The target is the bacterial UPF0237 protein DBY32_05990.

Target sequence: MRIVVTIVGKDRVGIIARVSNVLAEHNINILNINQNIMDGFFNMVLIANMENADLQLDKLKEVFNTLGEELGVEARVQSEDIFTAMHRI

Starting minibinder sequence: SRIKKFEAILEEMKASDDVEEVKRYMREAGEKYAPQFLVSANNGDRVLKQLGGKLNSKAVIDYYVFLFEAVIKVLKNQ

Computed backbone of the complex, before any changes:
Amino acid sequence: MRIVVTIVGKDRVGIIARVSNVLAEHNINILNINQNIMDGFFNMVLIANMENADLQLDKLKEVFNTLGEELGVEARVQSEDIFTAMHRI
Amino acid sequence: SRIKKFEAILEEMKASDDVEEVKRYMREAGEKYAPQFLVSANNGDRVLKQLGGKLNSKAVIDYYVFLFEAVIKVLKNQ
Repeated sequence: MRIVVTIVGKDRVGIIARVSNVLAEHNINILNINQNIMDGFFNMVLIANMENADLQLDKLKEVFNTLGEELGVEARVQSEDIFTAMHRI
Repeated sequence: SRIKKFEAILEEMKASDDVEEVKRYMREAGEKYAPQFLVSANNGDRVLKQLGGKLNSKAVIDYYVFLFEAVIKVLKNQ
């Protein structure tokens, strides 16, 4: 299962490292990162594969909510399925 | 104030059911007022393209609304 991770907030030392370490600790492989820093503004959106993850999506969302609070940033984790869900009648 | 303007744009985005209209609101806010909106929209666009194909419009709109709200929060705390 692929996931979209979004981090938006004030830039501070170590945001990318903290996010990357959390994903690596849970066997989640980063597939693509789009990141920009502008005048103290940090924005990162990444796609990752949690096929081999050692936790479920709901738990990972909790982990990133806590990390976002610690870093003072907005953090959101979403399954790609919410974006690709087939239209139903 | 700038923030009041951004909150008004956000309400228009939330009321829309048109993905391209929502994306345009966000890009215009970035071009006219605060480039943080444009940066966030461009990064979002690139990631959503990586997901491929036809995407669920409501999910995409919700995603850009989230990005816009997050930028407002950053700008409020400056």

Every structure and effect reported here comes from computational prediction rather than measurement.

## Step 1: binder Ala70

Histidine in place of Ala70 is predicted to be strongly unfavorable for binding, and the starting design is retained. Both side chains rest against the target's Val8 and Glu74 from the binder's fourth helix, so the contacts alone do not explain the loss. The site may be too tight for a bulky, polar ring.

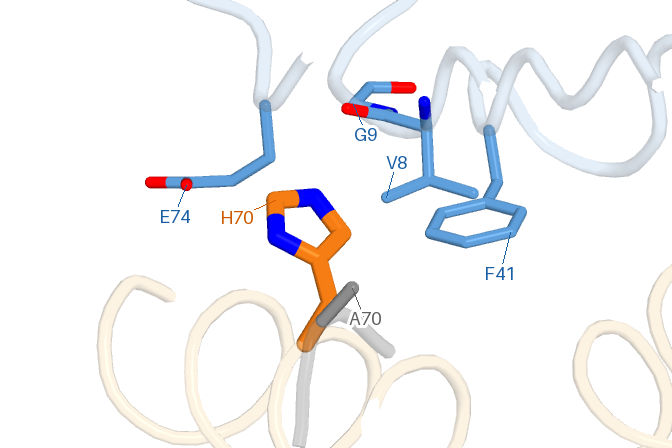
Histidine in place of Ala70 near target Val8 and Glu74, with the old side chain gray, the new one orange and target residues blue. Dashes in these pictures mark polar contacts in a single prediction; the description keeps to bonds found in a majority of the models.

## Step 2: binder Ser40 and Asn77

When tyrosine in place of Ser40 and tryptophan in place of Asn77 are introduced together, predicted binding declines sharply, and neither is kept. In the third helix, Ser40 hydrogen-bonds to the target's Asn43, whereas tyrosine bonds to its Phe42 backbone and leans on its Val8 and Asn43. The tryptophan only grazes the target. Binder Val47, Ala70 and Val71 lose contacts, suggesting that the added bulk disturbs the fit, though either swap could be responsible.

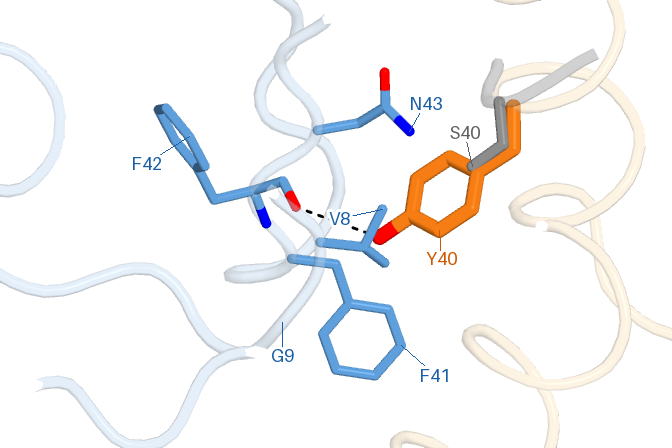
Tyrosine in place of Ser40, with target Val8, Phe42 and Asn43.

## Step 3: binder Phe66

With lysine in place of Phe66, the modelled hold on the target is much looser, and phenylalanine stays. Its ring, on the fourth helix, covers the target's Thr6, Glu74 and Arg76. Lysine reaches only Arg76, which shares its positive charge, and binder Tyr63 loses its hydrogen bond to target Thr6. A broad ring seems to suit this surface better than a flexible, charged chain.

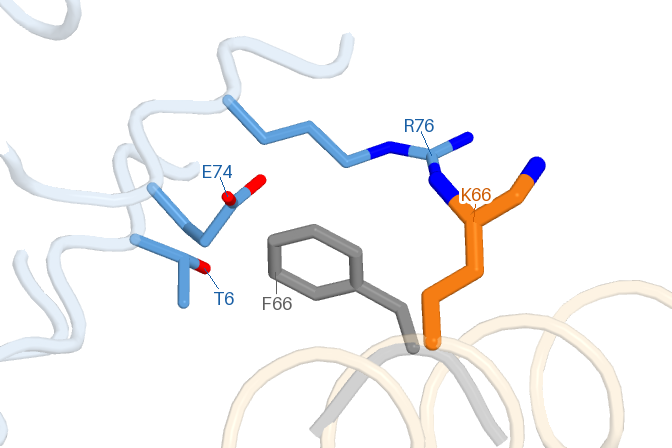
Lysine in place of Phe66, with target Thr6, Glu74 and Arg76.

## Step 4: binder Asn56

The variant with tryptophan in place of Asn56 ranks about equally for predicted binding and is not adopted. This loop residue trades side-chain packing on the target's Phe83 for packing on its Met86, but keeps the backbone hydrogen bond to Phe83. Such a bond needs no particular side chain, which may explain the tolerance.

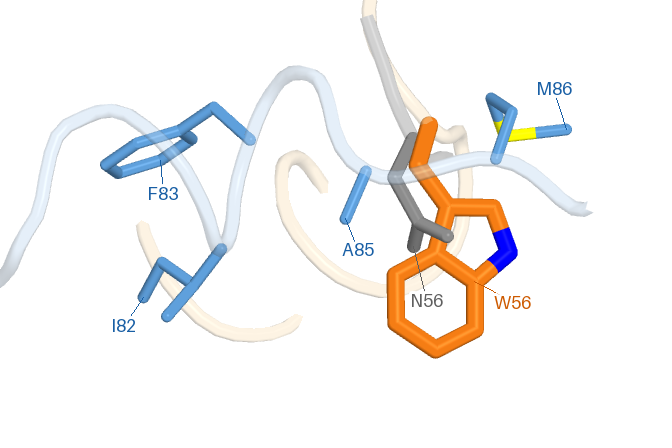
Tryptophan in place of Asn56, with target Phe83 and Met86.

## Step 5: binder Asn43

Glutamine in place of the binder's Asn43 has a favorable predicted effect, and this variant becomes the best design so far. From the third helix, asparagine hydrogen-bonds to the target's Asn36 and Asn43. Glutamine instead bonds to the backbone of target Asn34, while lying against that residue and target Asn43. Its extra methylene plausibly lets the same amide group reach a better-placed partner.

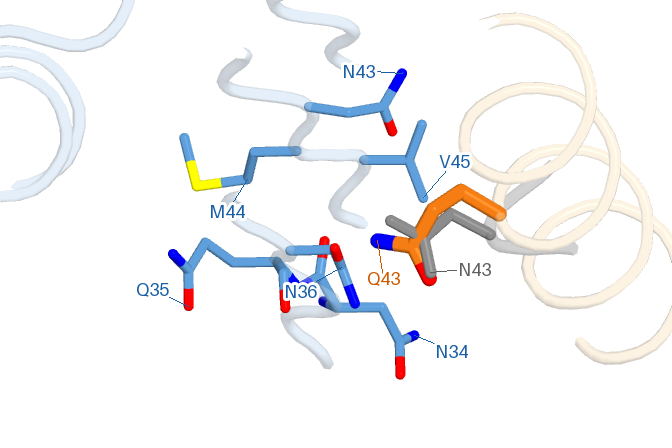
Glutamine in place of binder Asn43, with target Asn34, Asn36 and Asn43.

## Step 6: binder Gln36

Once leucine is introduced in place of Gln36, computed binding falls steeply, so the swap is dropped. Glutamine, in the third helix, touches the target's Met38 and Phe41, but leucine retains only Phe41. Binder Val39 and Tyr63 also lose packing. Despite the hydrophobic partners, glutamine's length and unbranched shape may matter more than a nonpolar surface.

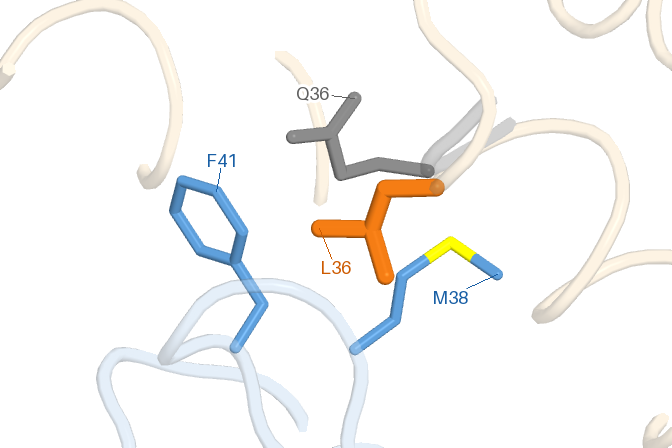
Leucine in place of Gln36, with target Met38 and Phe41.

## Step 7: binder Tyr63

Judged against the best design so far, the variant with histidine in place of Tyr63 has a looser predicted hold and is set aside. Tyrosine extends from the fourth helix to pack on the target's Phe83 and Thr6, hydrogen-bonding to the latter. Histidine keeps only Phe83, and is probably too short to span the two.

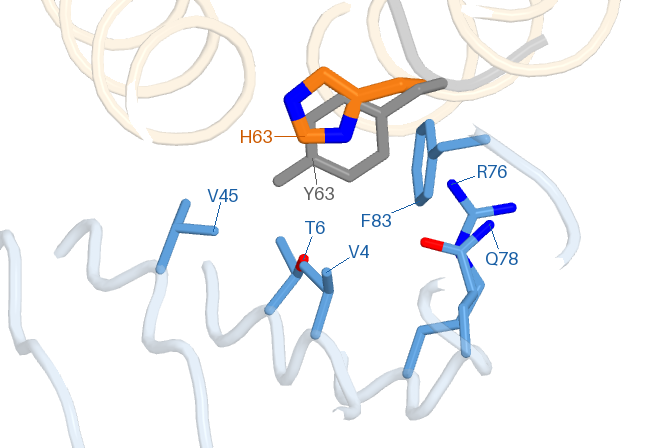
Histidine in place of Tyr63, with target Thr6 and Phe83.

## Step 8: binder Ala70 and Val71

With glutamate in place of Ala70 and phenylalanine in place of Val71, the design ranks far lower for predicted binding, and both swaps are discarded. Each position keeps its partners, but glutamate brings a negative charge close to the target's Glu74. The phenylalanine sits against target Phe41, which loses contact with binder Gln36 and Val39. Repulsion and crowding are both plausible, and this step cannot separate them.

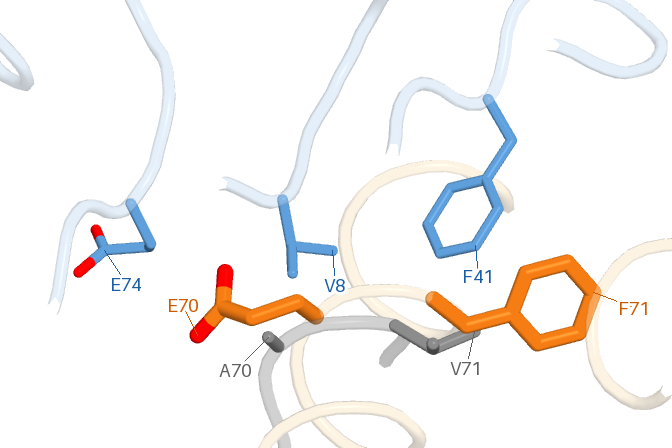
Glutamate in place of Ala70 and phenylalanine in place of Val71, with target Val8, Phe41 and Glu74.

## Step 9: binder Tyr63 and Val74

Methionine in place of Tyr63, paired with isoleucine in place of Val74, is computed to be strongly unfavorable, and the pair is abandoned. Like histidine, methionine keeps the target's Phe83 but loses its Thr6. Isoleucine, late in the fourth helix, adds target Val8 to valine's contacts with Gly9 and Phe41. The missing hydrogen bond is a likely contributor, although the isoleucine may share responsibility.

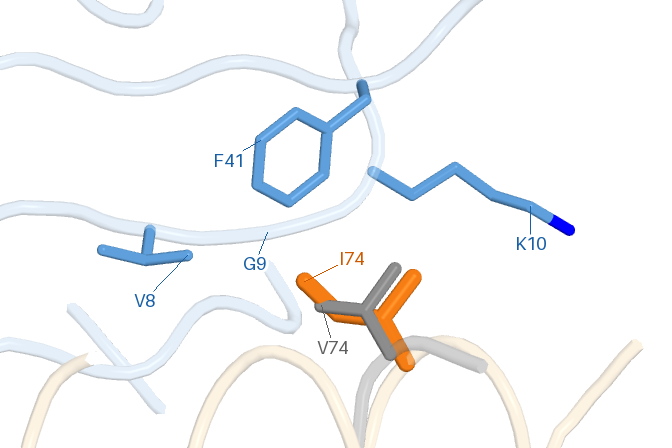
Isoleucine in place of Val74, with target Val8, Gly9 and Phe41.

## Step 10: binder Phe66

When tryptophan is introduced in place of Phe66, predicted binding improves, and the swap joins Gln43 in the best design so far. The indole preserves contact with the target's Thr6, Glu74 and Arg76 and extends to its Ala75, while binder Val74 now meets target Val8. Together with the lysine result, this suggests that the target strands here reward wide, flat coverage.

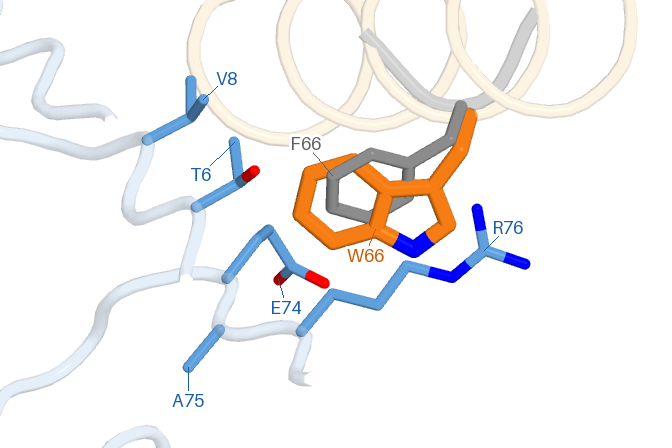
Tryptophan in place of Phe66, with target Thr6, Glu74, Ala75 and Arg76.

## Step 11: binder Leu55

With histidine in place of Leu55, the modelled hold is neither firmer nor looser, and leucine remains. Leucine packs against the target's Phe83 from the binder's loop, whereas histidine scarcely reaches it. Either this contact contributes little, or gains elsewhere, such as a hydrogen bond from binder Gln43 to target Asn43, offset its weakening.

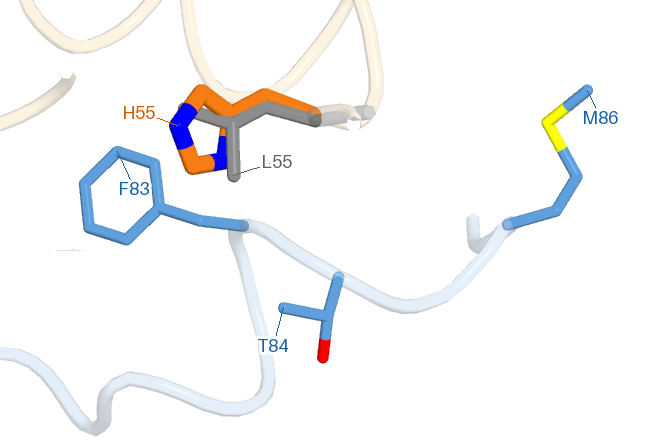
Histidine in place of Leu55, with target Phe83, Thr84 and Met86.

## Step 12: binder Lys54 and Ala59

Benchmarked against the best design so far, the variant with leucine in place of Lys54 and glutamine in place of Ala59 ranks far lower for predicted binding and is not kept. Loop position 54 moves from the target's Met86 to its Glu80. Position 59, in the fourth helix, exchanges target Ile82 and Phe83 for Asp81, and binder Leu48 also loses Phe83. The pair appears to disrupt a hydrophobic cluster, but neither swap is tested alone.

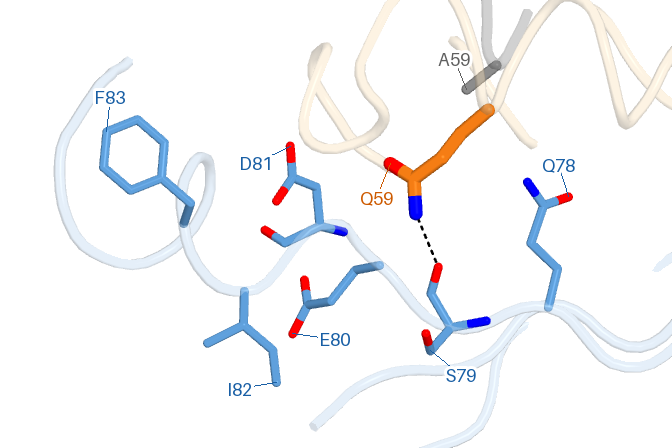
Glutamine in place of Ala59, with target Asp81, Ile82 and Phe83.

## Step 13: binder Leu67 and Val74

Phenylalanine in place of both Leu67 and Val74 is neutral for predicted binding, and neither swap is carried forward. In the fourth helix, Leu67 only brushes the target's Thr6 and Val8, while the ring packs on these and on target Asn43 and Val45. At position 74, the ring gives up target Val8 and gains Lys10 and Gly40. Broader contact brings no net benefit, and the contacts do not show why.

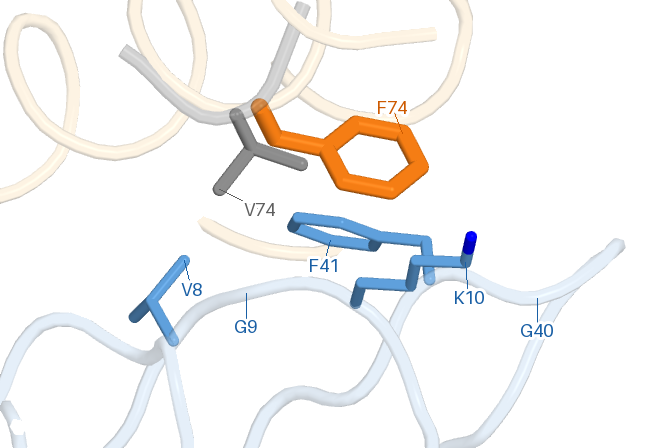
Phenylalanine in place of Val74, with target Gly9, Lys10, Gly40 and Phe41.

## Step 14: binder Ser40 and Leu51

When asparagine in place of Ser40 and isoleucine in place of Leu51 enter the third helix, computed binding strengthens, and both become part of the best design so far. Asparagine preserves the hydrogen bond to the target's Asn43, which tyrosine lost, and adds packing on its Val8 and Phe41. Isoleucine keeps target Glu80 and Phe83 but releases Val4. Binder Gln43 also gains a hydrogen bond to target Asn43. A fuller polar network could explain the gain, though the credit belongs to the pair.

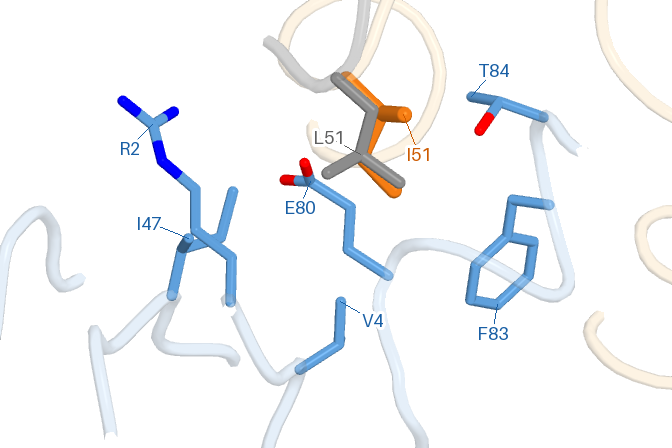
Isoleucine in place of Leu51, with target Val4, Glu80 and Phe83.

## Step 15: binder Phe37

With alanine in place of Phe37, the predicted hold loosens, so phenylalanine is retained. Neither residue makes a lasting contact with the target, although binder Gln50 loses its packing on target Asn32. The effect is presumably indirect, perhaps because the ring helps position the third helix within the binder.

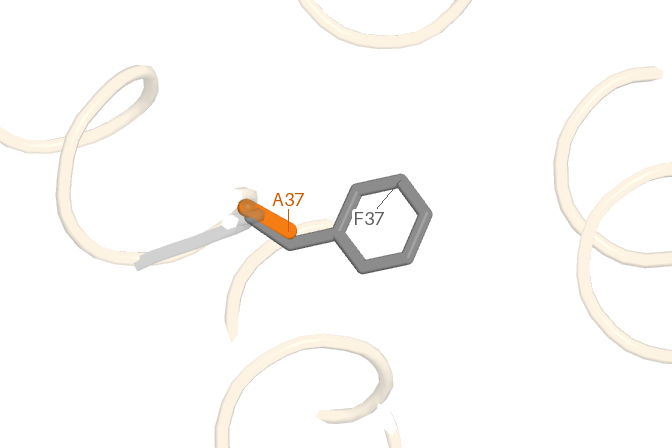
Alanine in place of Phe37, with no target residue near enough to be drawn.

## Step 16: binder Leu67

The variant with aspartate in place of Leu67 ranks lower for computed binding and is dropped. Leucine lightly touches the target's Thr6, Val8 and Asn43, while aspartate only skims Val8. Since phenylalanine was tolerated here as part of a pair, the cost may lie in placing a charge in largely nonpolar surroundings.

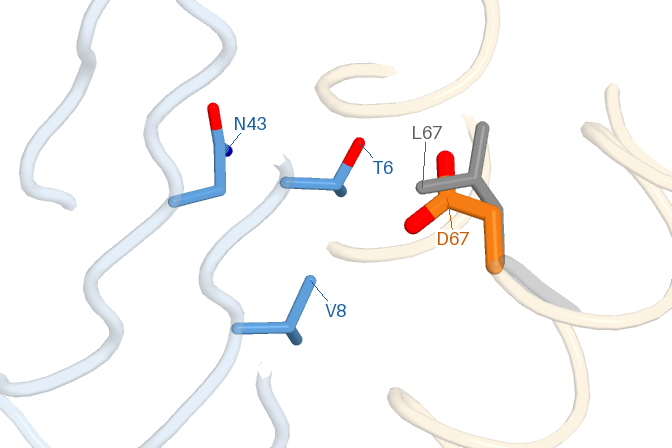
Aspartate in place of Leu67, with target Thr6, Val8 and Asn43.

## Step 17: binder Tyr63

Histidine in place of Tyr63, now tried alongside Asn40, Ile51 and Trp66, is again unfavorable for predicted binding, and tyrosine stays. Histidine still touches the target's Phe83 but loses both the packing and the hydrogen bond at its Thr6. The intervening swaps apparently do not make this link dispensable.

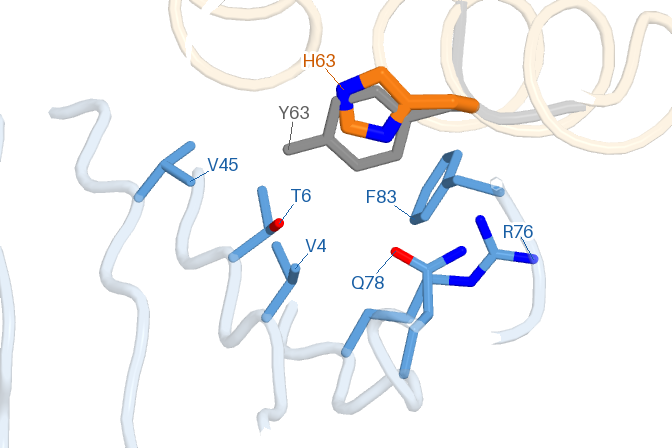
Histidine in place of Tyr63, with target Thr6 and Phe83.

## Step 18: binder Leu55

When lysine is introduced in place of Leu55, predicted binding holds steady, and the best design so far is unchanged. Lysine rests on the target's Phe83 as leucine does, probably through its aliphatic stem. With histidine also tolerated, this loop position seems undemanding.

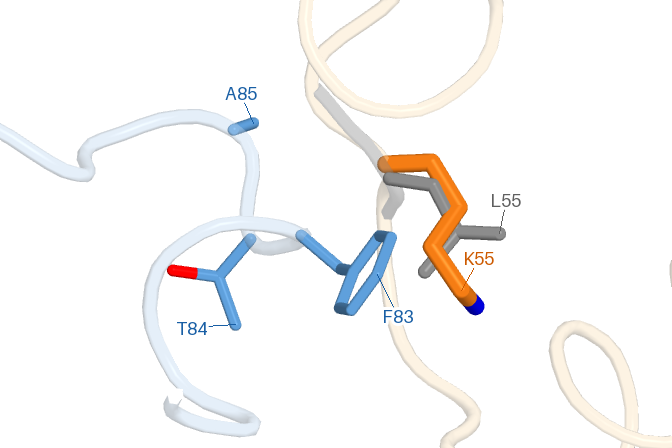
Lysine in place of Leu55, with target Phe83, Thr84 and Ala85.

## The final design and the target's preferences

The best design overall emerges at step 14 and carries Asn40, Gln43, Ile51 and Trp66. Its predicted binding is far better than that of the starting design, and its interface is modelled with confidence.

Final sequence: SRIKKFEAILEEMKASDDVEEVKRYMREAGEKYAPQFLVNANQGDRVLKQIGGKLNSKAVIDYYVWLFEAVIKVLKNQ

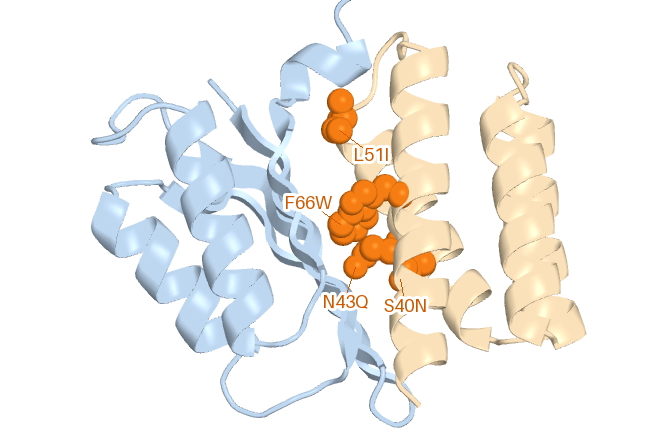
The final complex, with the target pale blue, the binder pale orange and the side chains that differ from the start as orange spheres.

The predictions favor a binder that meets the target's strands with aromatic residues from one helix and amides from the other. In the fourth helix, tryptophan at 66 covers target Thr6, Val8 and Glu74 through Arg76, while tyrosine at 63 bridges Thr6 and Phe83. In the third, glutamine at 43 reaches the target's Asn34 backbone, and glutamine at 36 spans its Met38 and Phe41. Asparagine at 40, favored together with isoleucine at 51, bonds to target Asn43.

Binder Leu48, Ile51 and Ala59 form a nonpolar setting for target Phe83, and loop positions 55 and 56 tolerate the other side chains tried. Salt bridges from binder Asp62 to target Arg76 and from binder Lys73 to target Glu74 persist but are untested. On the binder, the predictions argue against enlarging Ala70, placing lysine at 66 or aspartate at 67, giving up the hydrogen bond from Tyr63, and trimming Phe37, even though it makes no steady contact with the target.